Scientist: What surface does this 65-residue minibinder cover on its target, an NAD-dependent epimerase/dehydratase family protein from the Bacteroidota/Chlorobiota group?

The target sequence is MTENLKTAIIVGATGLVGSHLLERLIQDARYGKIVLLSRRQHELTSSKIDTVITDFSSDQLLKDSMVGDEVFCCLGTTIKKAGSQENFRKIDLELPLKVAEHAVANKVPGYYLVSSLGASSRAMNFYGKTKGQLEEALKHLNIERLAIFRPSLLLGKRPEYRIGESVATAVMPLLNPFLIGSLKKYRSIHADAVAAAMVNIANSDHAQTIYESDEIQQLI

The starting binder is DDDDDEDEEDLEELAEYLAMIVYVAKKNGNGEILKRLIKDAVRRYFPDEDYRNYFLDAFEELVSQ

Colleague: It covers a largely helical, hydrophobic stretch from Ile163 to Tyr186, along with Leu153 and the charged Lys80 and Arg162. The binder meets it mainly with helices 1 and 2. All structures and binding outcomes here are predictions, with no measurements behind them.

Scientist: Each step is compared with the current lead, the best design so far. What does the binder substitution E12Q do?

Colleague: Glu12, in helix 1, forms a salt bridge with target Lys80. With glutamine, predicted binding is essentially unchanged. Gln12 has no lasting contact, suggesting the bridge contributes little. The starting design remains the current lead.

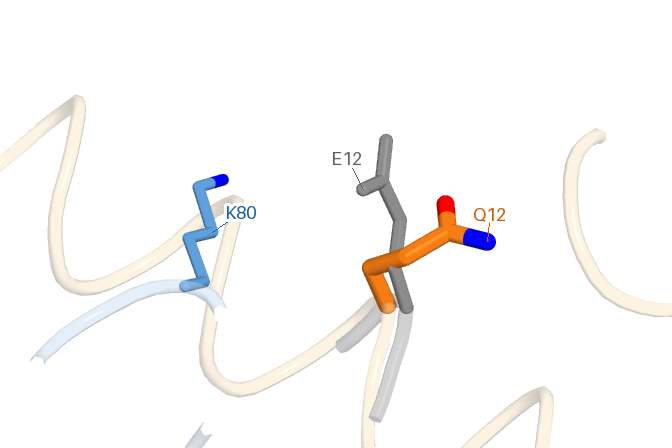
E12Q is shown beside target Lys80, with the old side chain gray, the new one orange and target residues blue. The close-ups each come from a single predicted structure, whose polar contacts are dashed; a bond that most other predictions lack is treated as absent in the text.

Scientist: And Y17I?

Colleague: Tyr17, in helix 1, rests against target Leu153 and hydrogen-bonds to the backbone of target Tyr186. The substitution is predicted to weaken binding greatly, and no reliable bound arrangement emerges. Isoleucine probably lacks both the reach of the ring and its hydrogen-bonding hydroxyl.

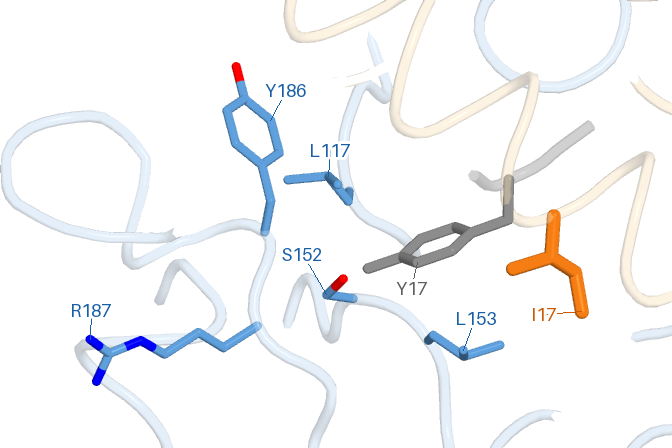
Y17I is shown with target Leu117, Ser152, Leu153, Tyr186 and Arg187.

Scientist: What about Y45L?

Colleague: Tyr45, in helix 2, touches target Leu174. Predicted binding stays about the same, so tyrosine is retained. Leu45 meets target Ala170 and Leu174, and an aliphatic side chain seems sufficient for this nonpolar patch.

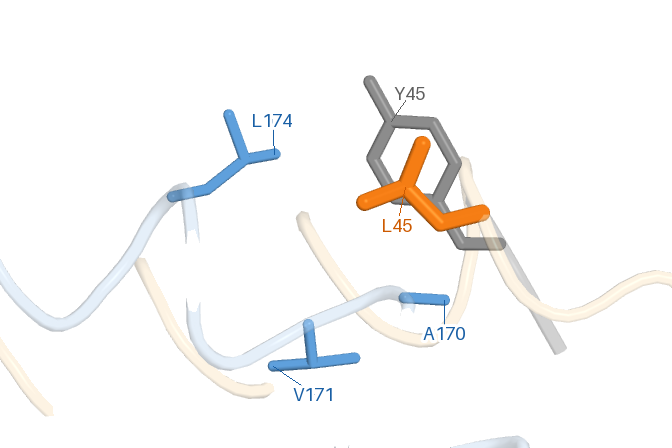
Y45L is shown with target Ala170, Val171 and Leu174.

Scientist: How does Y17I+I38F fare?

Colleague: Tyr17 engages target Leu153 and Tyr186, while Ile38, in helix 2, lies against target Leu175. The pair is computed to be strongly unfavorable, and the binder cannot be placed with confidence. Losing tyrosine could explain this alone, leaving the effect of Phe38 unknown.

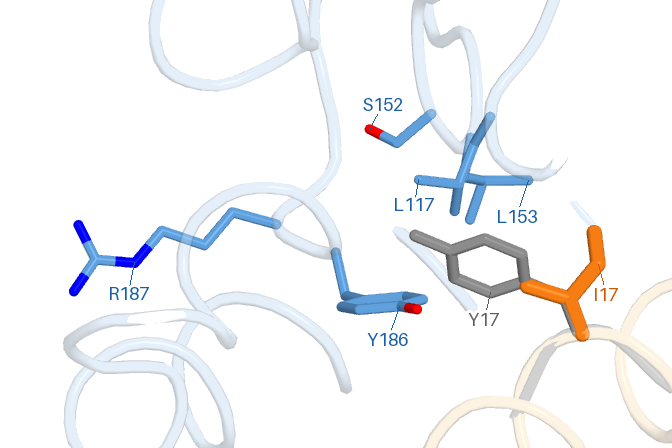
Y17I is overlaid on the earlier design's pose, near target Leu153, Tyr186 and Arg187.

Scientist: What happens with D7V?

Colleague: Asp7, in helix 1, contacts target Ile163. Predicted binding is about unchanged, and the current lead stands. Val7 only grazes Ile163. Binder Glu9 gains target Lys81 and binder Tyr17 gains target Met172, while binder Ala41 loses target Val171. A hydrophobic group at position 7 apparently finds little to cover.

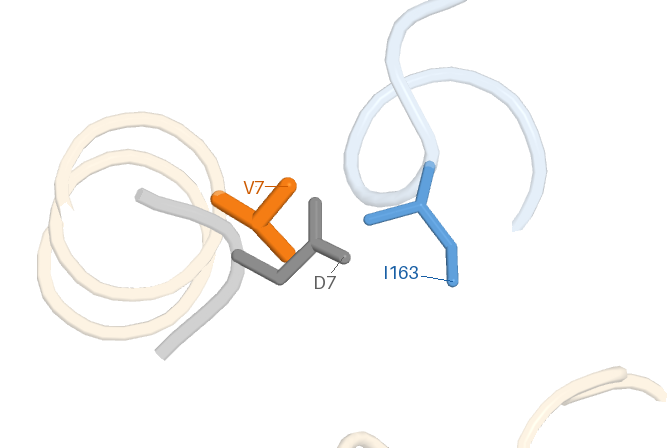
D7V is shown beside target Ile163.

Scientist: And D7Y+Y17L?

Colleague: These replace the same Asp7, on target Ile163, and Tyr17, on target Leu153 and Tyr186. Together they are predicted to diminish binding sharply, with no dependable pose. Neither is isolated, but leucine, like isoleucine, cannot supply tyrosine's hydrogen bond, making position 17 the likelier cause.

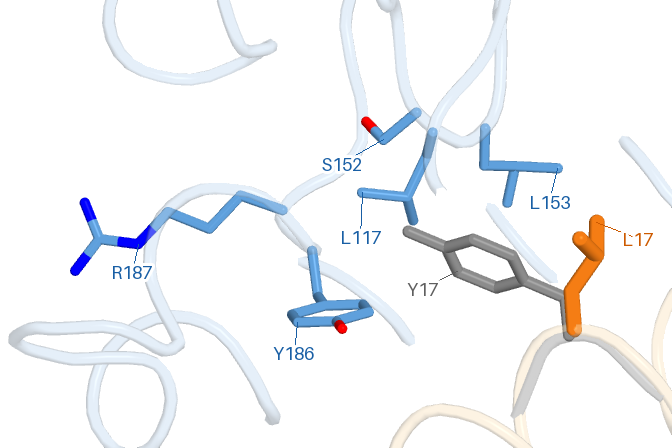
Y17L is overlaid on the earlier design's pose, near target Leu153, Tyr186 and Arg187.

Scientist: What does F46L do?

Colleague: Phe46, in the loop after helix 2, sits against target Ile163 and Val167. Predicted binding is improved, and this becomes the current lead. Leu46 touches the same residues, so the contacts do not explain the gain. Perhaps leucine fits those branched side chains more easily than a flat ring.

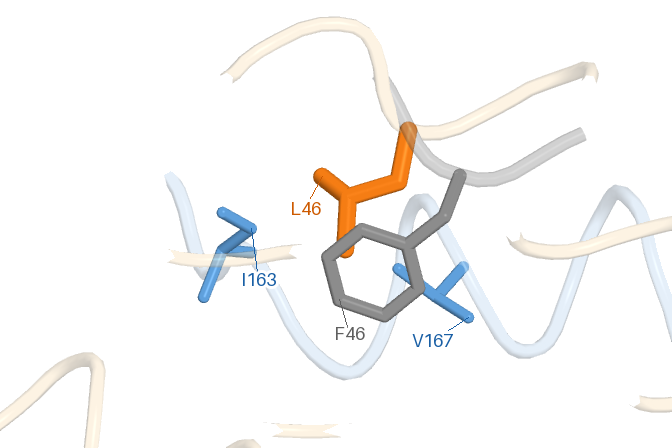
F46L is shown with target Ile163 and Val167.

Scientist: What about I33E?

Colleague: In the current lead, Ile33 of helix 2 leans on target Phe178. The substitution is computed to be unfavorable. Glu33 scarcely reaches the ring, and among other shifts, binder Ile21 leaves target Met172 and Leu175 for Tyr186. Losing nonpolar support may disturb how this version of the binder sits.

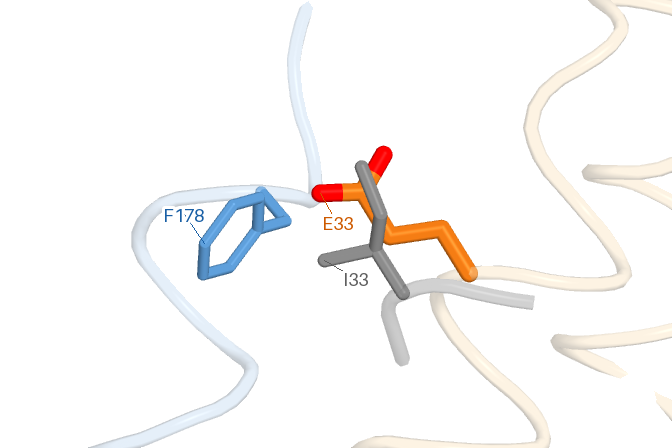
I33E is shown beside target Phe178.

Scientist: And L34W?

Colleague: Leu34, in helix 2, also meets target Phe178. Tryptophan is predicted to weaken binding. It spreads across target Leu175, Phe178, Leu179 and Leu183, and some contacts appear elsewhere, but binder Leu14 loses target Gly164 and Ala168, and binder Ile21 loses target Met172. The bulky ring may gain its contacts by displacing helix 1.

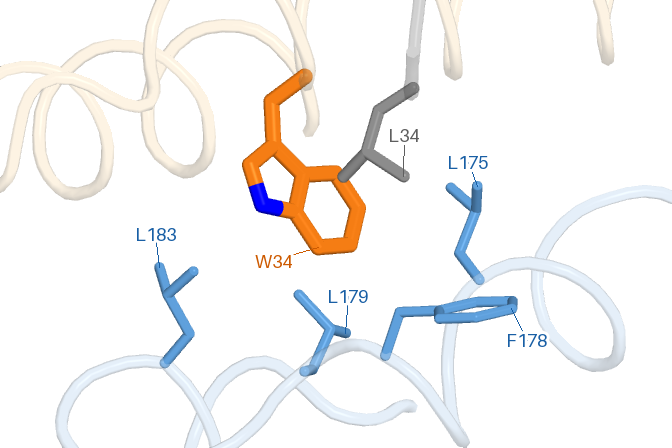
L34W is shown with target Leu175, Phe178, Leu179 and Leu183.

Scientist: How does N30K+I33E compare?

Colleague: Asn30 and Ile33, in helix 2, both touch target Phe178. Predicted binding is reduced. Lys30 makes no persistent contact, Glu33 only brushes the ring, and binder Ile21 trades target Leu175 for Tyr186. Since I33E alone also lowers predicted binding, lysine need not be responsible.

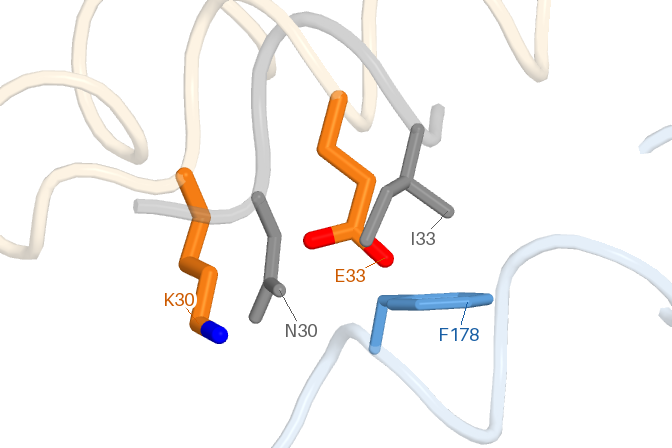
N30K+I33E is shown beside target Phe178.

Scientist: What happens with I21E?

Colleague: Ile21, in helix 1, nestles among target Met172, Leu175 and Leu179. Glutamate is computed to be highly unfavorable, and no trustworthy pose remains. The likely cost is burying a charge among nonpolar side chains that cannot replace its surrounding water.

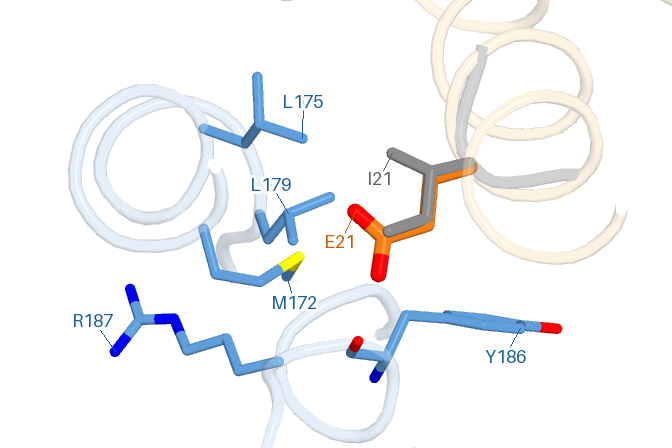
I21E is overlaid on the earlier design's pose, near target Met172, Leu175 and Leu179.

Scientist: And L18F+L37T?

Colleague: Leu18, in helix 1, touches target Val171, and Leu37, in helix 2, touches target Phe178. The pair is predicted to strengthen binding and joins F46L in the current lead. Phe18 spans target Val171, Met172 and Leu175, while Thr37 meets Leu175. The ring's broader hydrophobic coverage is a plausible reason, but either substitution could contribute.

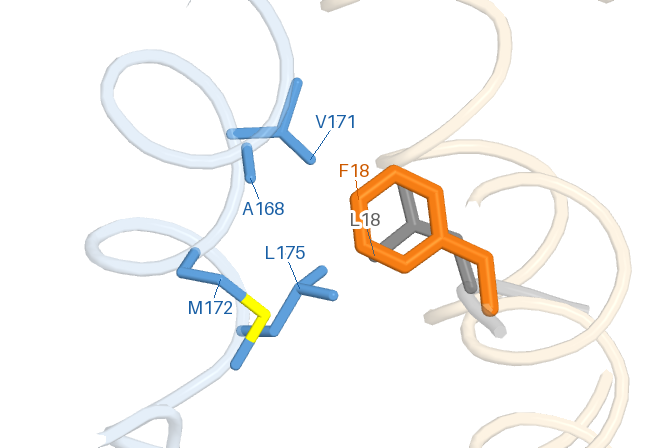
L18F is shown with target Ala168, Val171, Met172 and Leu175.

Scientist: What about E12R+I33E?

Colleague: Glu12 pairs with target Lys80, and Ile33 rests on target Phe178. Predicted binding is roughly unchanged, so neither substitution is kept. Arg12 has no stable partner, but binder Glu9 takes over the Lys80 salt bridge. Glu33 now stays on Phe178, and binder Thr37 shifts there from target Leu175. Either the altered lead or E12R may explain why glutamate is tolerated this time.

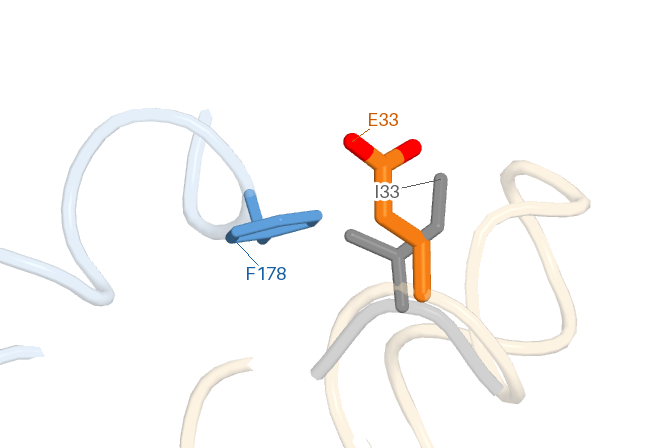
I33E is shown beside target Phe178.

Scientist: What does F18S do?

Colleague: Phe18 covers target Val171, Met172 and Leu175. With serine, predicted binding is greatly reduced. Ser18 just skims Met172, and binder Ile21 and Thr37 lose Met172 and Leu175 respectively, despite new contacts for binder Glu9 and Tyr17. A small polar group probably leaves this patch unfilled. That argues for hydrophobic bulk here, though it does not compare phenylalanine with the original leucine.

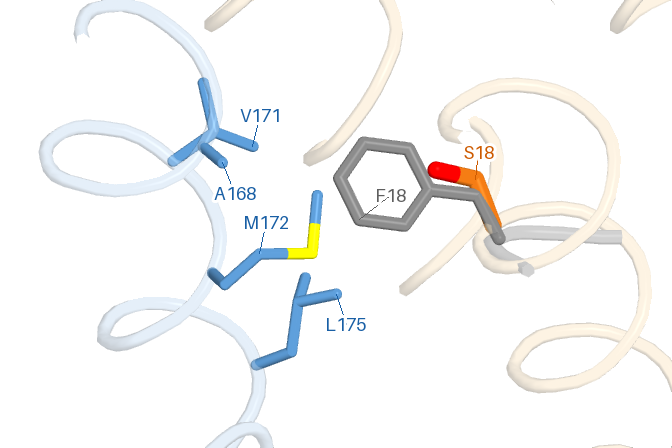
F18S is shown with target Ala168, Val171, Met172 and Leu175.

Scientist: And N30S?

Colleague: Asn30 lies against target Phe178. The substitution is computed to be about neutral and is not carried forward. Ser30 hardly reaches the ring, suggesting this contact matters little.

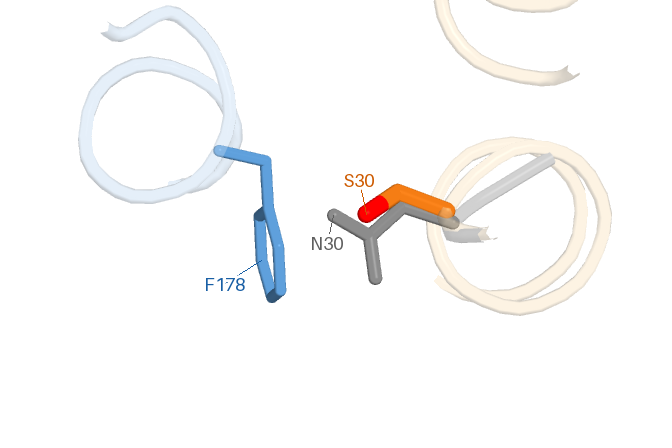
N30S is shown beside target Phe178.

Scientist: How does D7R+S64A fare?

Colleague: Asp7 touches target Ile163, while Ser64, in helix 3, has no consistent target contact. Predicted binding holds about level, leaving the current lead in place. Arg7 still meets Ile163, and Ala64 remains unengaged. Charge at position 7 seems unimportant, although the substitutions are not separated.

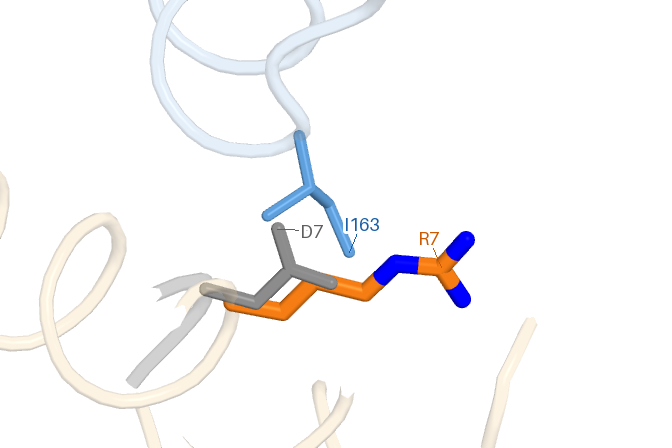
D7R is shown beside target Ile163.

Scientist: What about L14F?

Colleague: Leu14, in helix 1, fits against target Leu153, Gly164, Val167 and Ala168. Phenylalanine is predicted to diminish binding. It exchanges target Val167 for Glu165, while binder Phe18 gains Ala168. The hollow over the small glycine and alanine may suit leucine's shape, forcing a larger ring toward a charged neighbor.

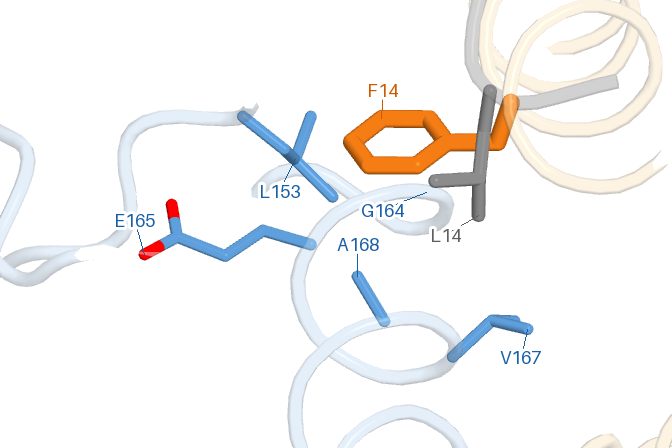
L14F is shown with target Leu153, Gly164, Glu165, Val167 and Ala168.

Scientist: Which design comes out best overall?

Colleague: The one carrying L18F+L37T+F46L. Its predicted binding is greatly improved over the start, and its interface is modelled with confidence.

Its sequence is DDDDDEDEEDLEELAEYFAMIVYVAKKNGNGEILKRTIKDAVRRYLPDEDYRNYFLDAFEELVSQ

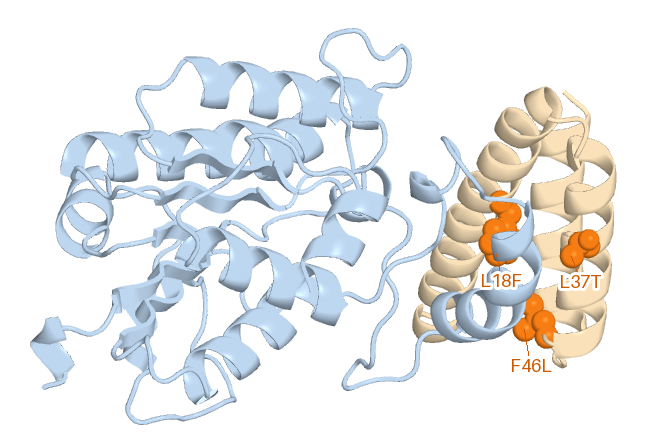
The whole final complex shows the target in pale blue, the binder in pale orange and the side chains of L18F+L37T+F46L as orange spheres.

Scientist: So what does this target want from a binder?

Colleague: The predictions favor a closely fitted hydrophobic face on binder helix 1. That means leucine at 14 over target Gly164 and Ala168, and tyrosine at 17 to meet target Leu153 and hydrogen-bond to the Tyr186 backbone. Position 18 suits a large nonpolar group such as phenylalanine across target Val171, Met172 and Leu175, and position 21 suits isoleucine against target Met172 and Leu179.

Alongside that face, they favor medium-sized nonpolar side chains at binder positions 33 and 34 near target Phe178, and leucine over phenylalanine at 46, against target Ile163 and Val167. Binder Thr37 is supported only together with Phe18. Positions 7, 12, 30, 45 and 64 appear more forgiving.

The predictions argue against an aliphatic replacement at 17, a small polar group at 18, a buried charge at 21 and bulky rings at 14 or 34. Glutamate at 33 is a risk that depends on the rest of the binder. Overall, they favor matching each side chain to its space over simply adding contacts.